Nanobody design against a Clostridium autolysin

The target is an autolysin from Clostridium, possibly a single domain of it: MMKMKKIALGLVTLSMVSILAPATQVYAYYETKKIVIHPVNLLGEQIHGNIEIDAKVVKSSNSDDGYYSFDDPEIQGYRGTKNRIEKISDFKQSNVIVLTEKYECINGTSDVDKKWAYENGNWYYRNINGVYSHGWDKINNTWYFFDAWTSAMKTGWIPWDNKWYYMQADGSMATNAYIGGYYVGSDGAMIS

The starting nanobody, numbered sequentially rather than by an antibody scheme, is: QVQLVESGGGLVQAEGSLRLSCLVSGDASAVQDIGWYRQAPGKQREFVARIEADGSITYADSVRGRFTISKDNSKKTLYLQMGSLQPEDTAVYYCRLKLMTVYWGQGTQVTVSS

Predicted starting complex, target first:
Amino acid sequence: MMKMKKIALGLVTLSMVSILAPATQVYAYYETKKIVIHPVNLLGEQIHGNIEIDAKVVKSSNSDDGYYSFDDPEIQGYRGTKNRIEKISDFKQSNVIVLTEKYECINGTSDVDKKWAYENGNWYYRNINGVYSHGWDKINNTWYFFDAWTSAMKTGWIPWDNKWYYMQADGSMATNAYIGGYYVGSDGAMIS
Amino acid sequence: QVQLVESGGGLVQAEGSLRLSCLVSGDASAVQDIGWYRQAPGKQREFVARIEADGSITYADSVRGRFTISKDNSKKTLYLQMGSLQPEDTAVYYCRLKLMTVYWGQGTQVTVSS
């Protein structure tokens, strides 16, 4: 049985204390270290090759704890994070520092940019920035239904507004058809 | 079985802020809308804010610009951020979820003192 190491909880008081701090404070010291950025979009897909940058390292003089301070490197068409802070809880254990950094696609905010994606056994309709369809959505003149919480495309019978609708195996709403002895009409609603 | 549990109510001074939460449990995949209603003593329950299935948001005129509705899908939680609170906002606030039928939470009391 593998033992889980308990991680020290909470933010260590590794605030970015000014080097002009009052005389009673423990001063953090600064160094620069090369780190590697693994840039991904908001869906976790890599958008650019890994990028080596210089990060400011702020360490407490009383521990091996600290943080990296950096700006995300610029990638055309994307917005990263300025003034990024990454906590270091065991600085001496790693010779390779790779940080996955999320970038927003600057033009990827509208419903018109959505595409079908298969993720973890489910179909989704979403854009590159992770804006997902939920509920009813008409896609290329065909109705689909997406779970209100997970956004997964639903199949099978869907209860809606005191009526029943059937989503076929490909997700499309059935119309003018018999489904297991029940008839759905031209608007997709089951006719009793 | 769907259940709604509100929290975050309490006593707050006028011009203060409060955030209400509504935790949704059970099979709620086919939500038509989810929102907040309120009922002040001696008054009828009234609409406050709602998120439709397509994500569109509607506010009652009395709260527009002061209240913000949102939800966190990963936590199945609906929020109401209430700012610039006034004594007339004093009420029991209810979470309402519409599936095939309508579900209500038990309500959470908000009291705004002058």

All structures and binding outcomes here are computed predictions, and none has been tested by experiment.

Trial 1. A28Y+A30L+D54V puts larger hydrophobic side chains in the binder's CDR1 and removes a charge from CDR2. The starting design, our first template, has no reliable pose, so the old residues have no assignable contacts. Predicted binding is reduced. The variant also lacks a defined pose, leaving no structural explanation.

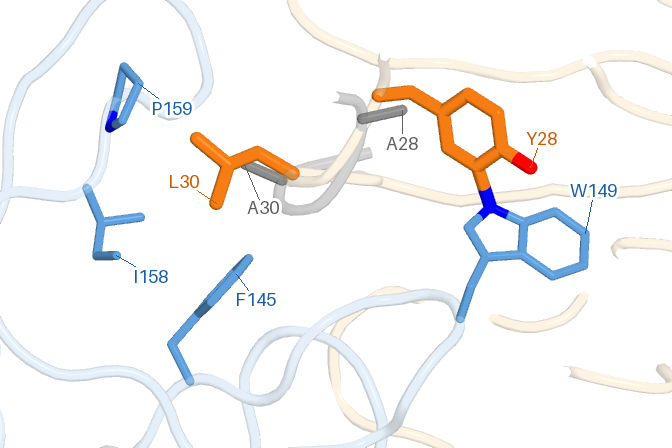
A30L and A28Y near target Phe145, Trp149, Ile158 and Pro159, with old side chains gray, new ones orange and target residues blue. Here and below, any dashes link polar atoms that lie close in one sampled model; only those that persist from model to model count as bonds in the text.

Trial 2. A28E alone adds a negative charge to CDR1, where Ala28 has no known partner. The calculation disfavors it. With neither design placed convincingly, the cause is unclear.

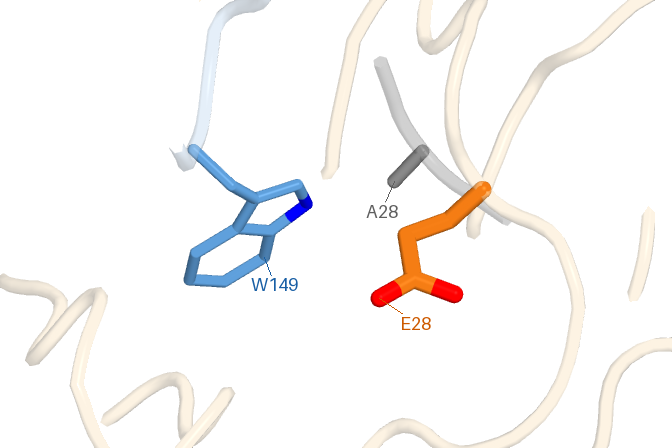
A28E beside target Trp149.

Trial 3. A30F+Q32E introduces an aromatic ring and a carboxylate at two CDR1 positions with no established contacts. Predicted binding improves, and this becomes the template. A pose now emerges: Phe30 lies against the target's Phe145, Lys154, Ile158 and Pro159, while Glu32 rests on target Trp160 and hydrogen-bonds to the backbone of Asp161, despite the like charge nearby. Covering that largely hydrophobic patch with a ring is a plausible gain, but the two replacements cannot be credited separately.

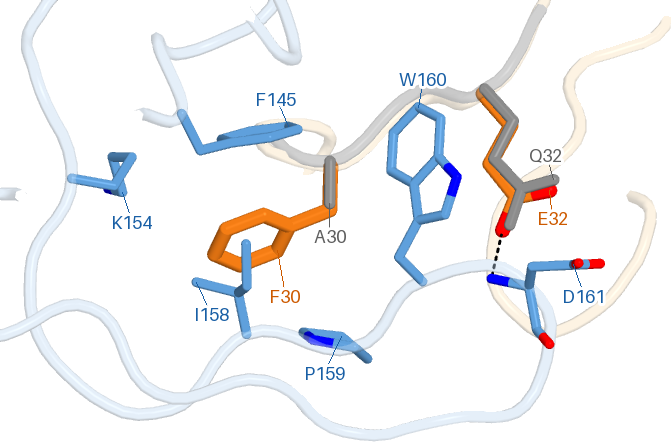
A30F and Q32E with target Phe145, Lys154, Ile158, Pro159, Trp160 and Asp161.

Trial 4. I34G removes a CDR1 side chain that packs against target Trp149. Predicted binding falls sharply, and the pose is no longer reliable. Glycine gives up the hydrophobic contact and may also loosen the base of the loop.

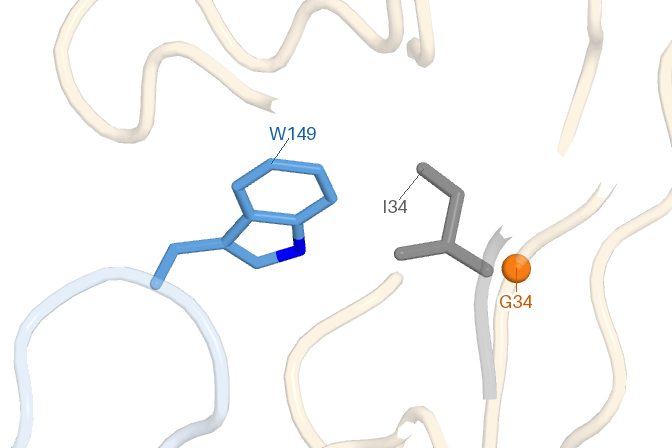
I34G next to target Trp149.

Trial 5. A28V+A53S alters two binder alanines. Ala28 touches target Trp149 and hydrogen-bonds to it through the backbone, while Ala53, in CDR2, sits against target Trp160. The pair is disfavored by the calculation. Val28 and Ser53 keep the same contacts, so these do not explain the loss.

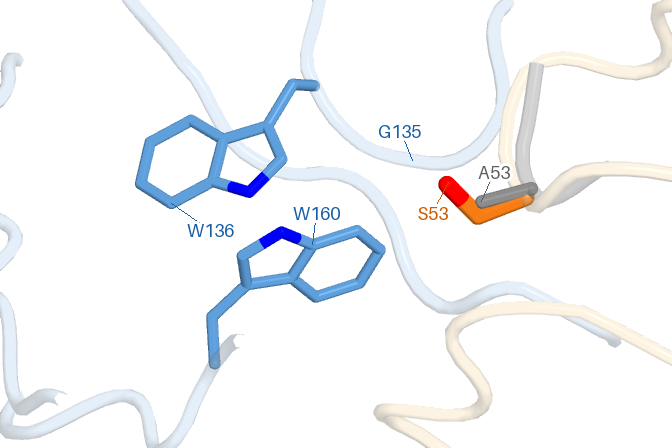
A53S with target Gly135, Trp136 and Trp160.

Trial 6. S29A+E32Y changes two polar CDR1 residues. Ser29 hydrogen-bonds to target Asp147 and pairs backbone to backbone with Ala148, while Glu32 engages target Trp160 and Asp161. The result is a large drop in predicted binding, with no dependable pose. Alanine lacks the serine hydroxyl and tyrosine may not fit where glutamate does; either could be responsible.

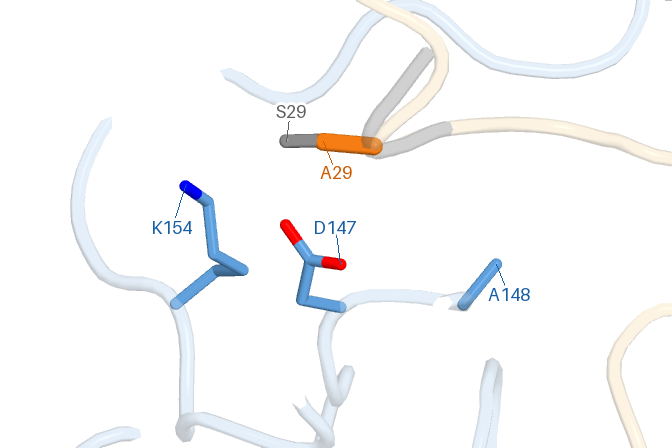
S29A with target Asp147, Ala148 and Lys154.

Trial 7. S29L+F30V+V31F rewrites the middle of CDR1, where Ser29 bonds to target Asp147, Phe30 covers the Phe145 patch, and Val31 only grazes target Ala148, Trp149 and Trp160. The calculation strongly disfavors it and cannot place the binder. Losing the hydroxyl and shrinking the residue at 30 are both plausible causes, and the effect of Phe31 cannot be separated from them.

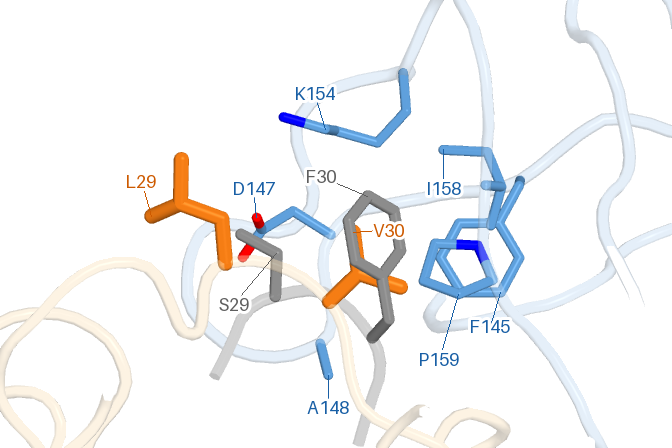
F30V and S29L with target Phe145, Asp147, Ala148, Lys154, Ile158 and Pro159.

Trial 8. S29K+D54N puts a positive charge in place of the serine bonded to target Asp147 and neutralizes CDR2's Asp54, which just brushes target His134. Predicted binding is greatly reduced, and the pose is lost. A salt bridge to Asp147 might seem attractive, but lysine is much longer than serine, and the target's own Lys154 is close by.

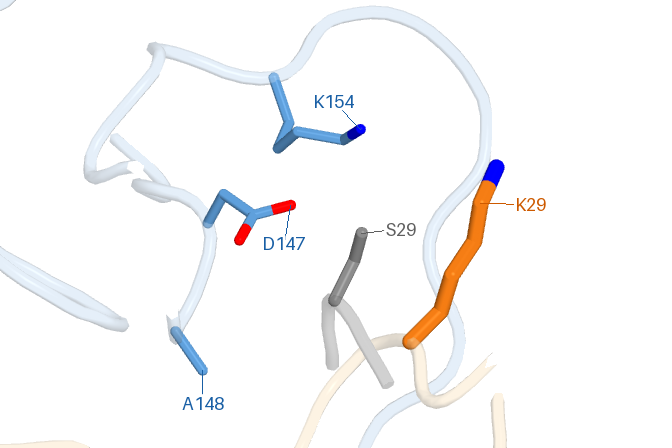
S29K overlaid on the template's pose, with target Asp147, Ala148 and Lys154.

Trial 9. F30L+V31P+E32M replaces the binder's ring on the Phe145 patch, the lightly engaged Val31, and the glutamate bonded to the target's Asp161 backbone. The combination is heavily disfavored by the calculation, with no clear docking position. Leucine offers less surface, proline constrains the loop and methionine lacks the carboxylate, so there are three possible causes.

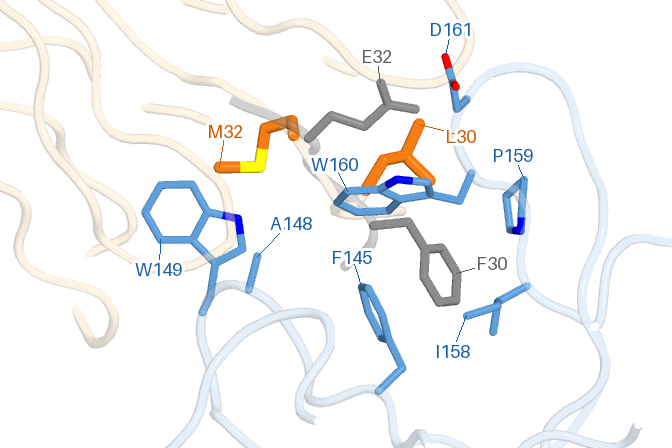
F30L and E32M overlaid on the template's pose, with target Phe145, Ile158, Pro159, Trp160 and Asp161.

Trial 10. V31M lengthens the CDR1 side chain that makes only glancing contact with target Ala148, Trp149 and Trp160. Predicted binding is improved, and Met31 enters the template. It packs properly against Ala148 and Trp149, probably because its flexible chain reaches surface that valine cannot. The gain comes even though binder Ala28 loses its backbone hydrogen bond and close packing with Trp149.

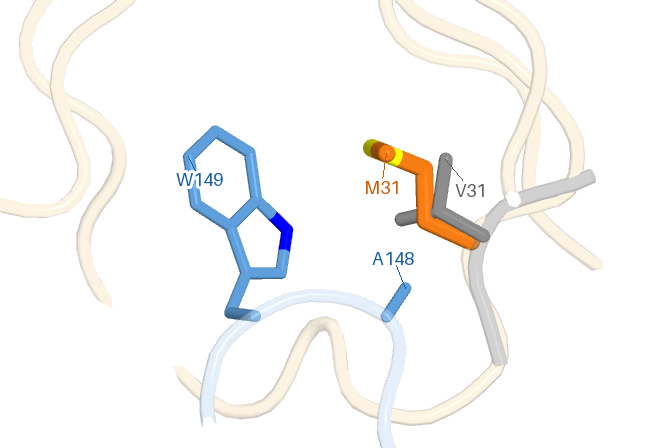
V31M with target Ala148 and Trp149.

Trial 11. A28W+A53L+M100L touches all three CDRs. Ala28 now only skims target Ala148 and Trp149, Ala53 meets target Trp160, and Met100 in CDR3 rests on target Pro159. Predicted binding drops steeply, leaving no trustworthy pose. Crowding at the two enlarged alanine positions is a reasonable guess, though neither is isolated.

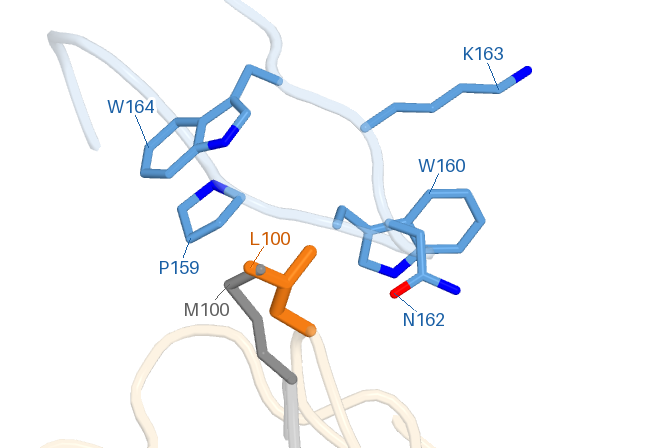
M100L with target Pro159, Trp160, Asn162, Lys163 and Trp164.

Trial 12. F30M+I34L+D54E makes fairly conservative replacements at binder Phe30 on the Phe145 patch, Ile34 on target Trp149, and Asp54 at the edge of target His134. The calculation disfavors them by a wide margin and finds no settled pose. Side-chain shape may matter at 30 or 34 beyond simple hydrophobicity, although Glu54 could also contribute.

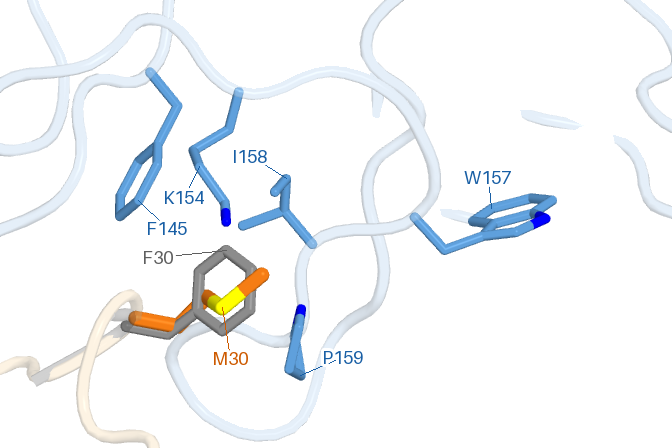
F30M with target Phe145, Lys154, Trp157, Ile158 and Pro159.

Trial 13. S29N swaps the binder hydroxyl that bonds to target Asp147 for an amide. On its own, this greatly reduces predicted binding and leaves the pose undefined. Asparagine can hydrogen-bond too, so the site probably depends on serine's small size and exact geometry.

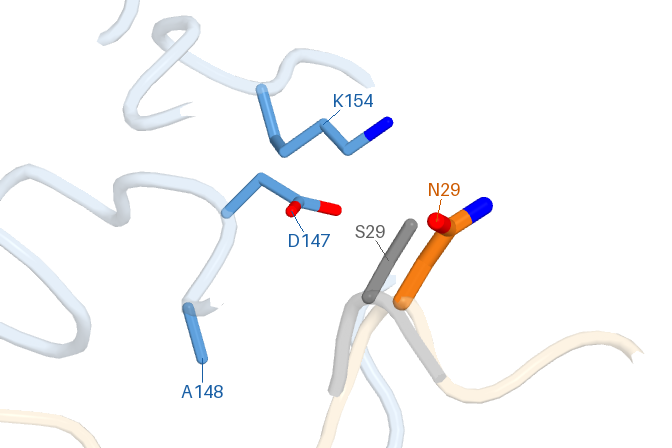
S29N with target Asp147, Ala148 and Lys154.

Trial 14. S29R+F30I again changes the binder's serine at target Asp147, along with its ring on the Phe145 patch. Predicted binding is much reduced, with no credible pose. Arginine may share lysine's problems of length and charge, and branched isoleucine is unlikely to reproduce a flat ring's packing.

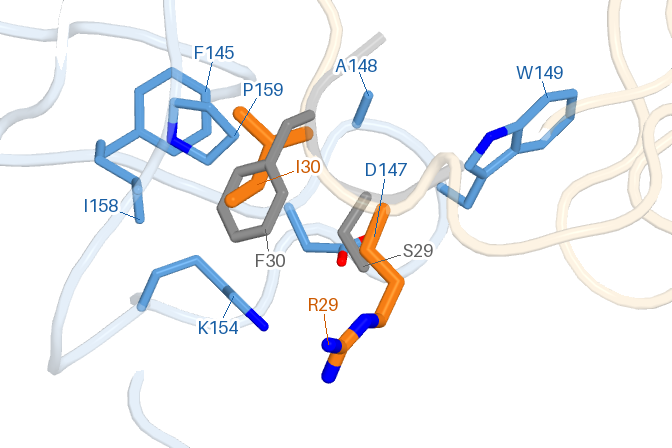
F30I and S29R with target Phe145, Asp147, Ala148, Trp149, Lys154, Ile158 and Pro159.

Trial 15. D54N+M100Q+T101G acts on CDR2 and CDR3. Asp54 grazes target His134, Met100 lies on target Pro159, and Thr101 has no consistent partner. The calculation favors this set, which becomes the template. Asn54 and Gln100 keep their predecessors' contacts and Gly101 adds none, so these positions do not explain the gain, though binder Ser29 now also hydrogen-bonds to target Lys154. That Asn54 is tolerated here points to Lys29 as the likelier problem in trial 8.

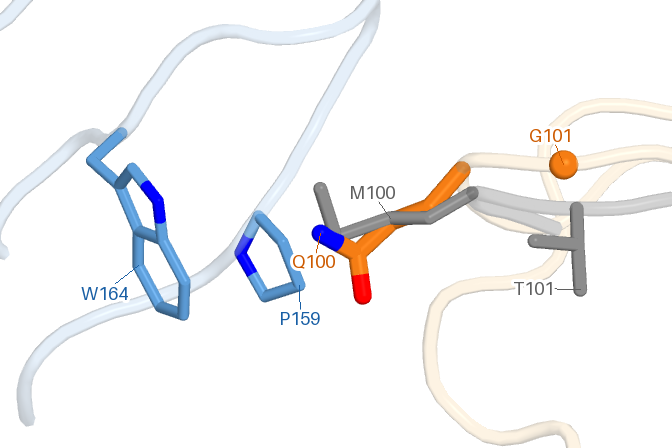
M100Q and T101G with target Pro159 and Trp164.

Trial 16. S29T+A53L adds a methyl group to the binder residue bonded to target Asp147, Lys154 and Ala148, and enlarges Ala53 against target Trp160. A large loss of predicted binding follows, and the pose goes with it. Threonine keeps the hydroxyl but may be too bulky. Leu53 also appeared in trial 11, however, and could be the cause instead.

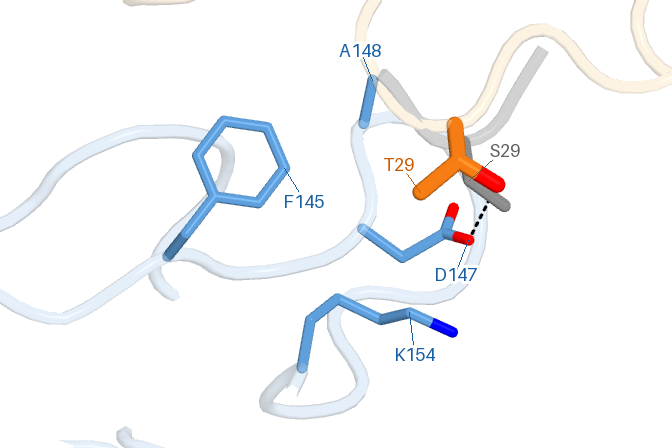
S29T with target Phe145, Asp147, Ala148 and Lys154.

Trial 17. S29Y moves the binder hydroxyl that serves target Asp147 and Lys154 to the end of an aromatic ring. It is strongly disfavored by the calculation, which yields no firm pose. The hydroxyl presumably has to sit close to the backbone to reach its partners while the main chain pairs with target Ala148.

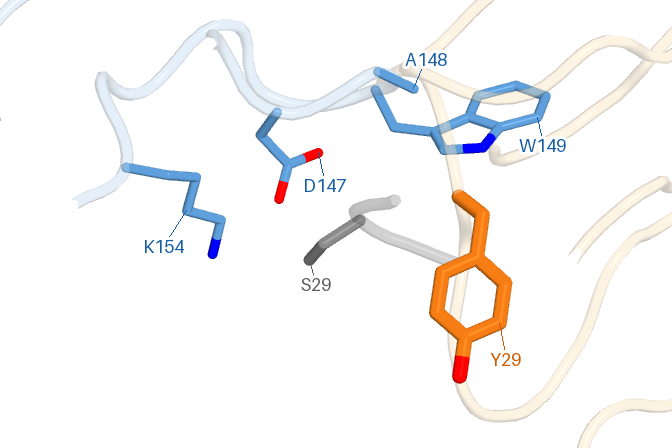
S29Y overlaid on the template's pose, with target Asp147, Ala148, Trp149 and Lys154.

Trial 18. E32D shortens by one methylene the CDR1 side chain that lies on target Trp160 and bonds to the Asp161 backbone. Predicted binding is sharply reduced, and the binder can no longer be placed reliably. Since the charge is the same, reach probably matters: aspartate may miss the hydrogen bond and cover less of the tryptophan.

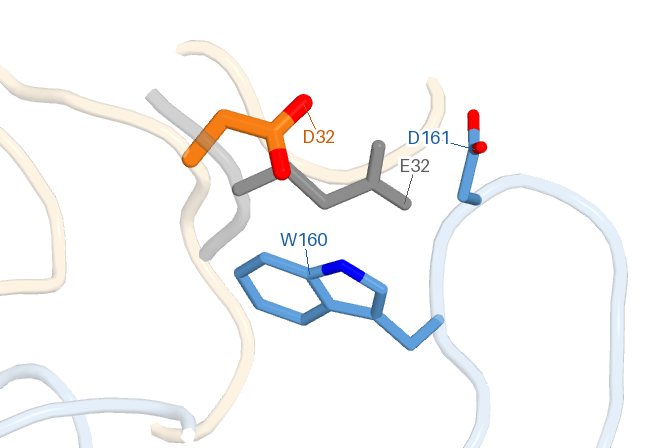
E32D with target Trp160 and Asp161.

The best design is the template from trial 15, carrying A30F+V31M+Q32E+D54N+M100Q+T101G: QVQLVESGGGLVQAEGSLRLSCLVSGDASFMEDIGWYRQAPGKQREFVARIEANGSITYADSVRGRFTISKDNSKKTLYLQMGSLQPEDTAVYYCRLKLQGVYWGQGTQVTVSS

Its predicted binding is far better than the starting design's, although the modelled interface is only moderately confident.

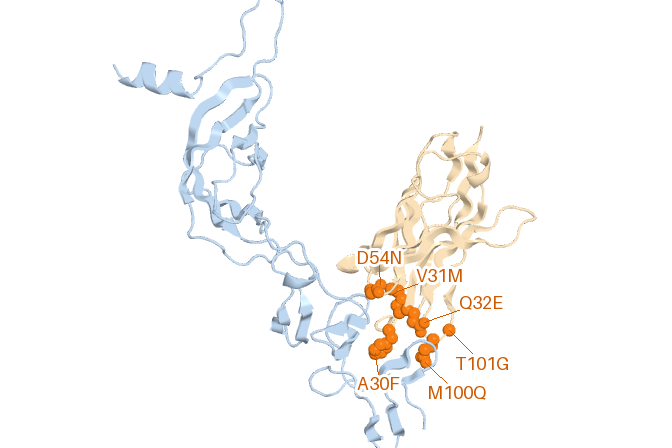
The final complex, with the target pale blue, the binder pale orange and side chains that differ from the start as orange spheres.

The predictions favor an interface carried by the binder's CDR1. Position 29 does best with serine, which bonds to target Asp147 and Lys154 and pairs with the Ala148 backbone. Position 30 suits phenylalanine, spread over target Phe145, Lys154, Ile158 and Pro159, although the aliphatic alternatives were only tried alongside other replacements. Position 31 prefers methionine to valine against target Ala148 and Trp149, and position 32 favors glutamate's reach across target Trp160 to the Asp161 backbone.

Target Trp149 is also a hub for binder Ile34 and the framework residues Val24, Lys71, Asn73 and Lys76. Lys71 hydrogen-bonds to the target's Ala148 backbone, and Asn73 to its His134 and Trp149 backbone, but these framework positions were never varied. Binder Ala53 on target Trp160 and Gln100 on target Pro159 complete the interface.

The calculations argue most clearly against enlarging Ser29, shortening Glu32 or stripping Ile34 to glycine. More tentatively, they favor keeping the ring at 30 and leaving alanine at 28 and 53.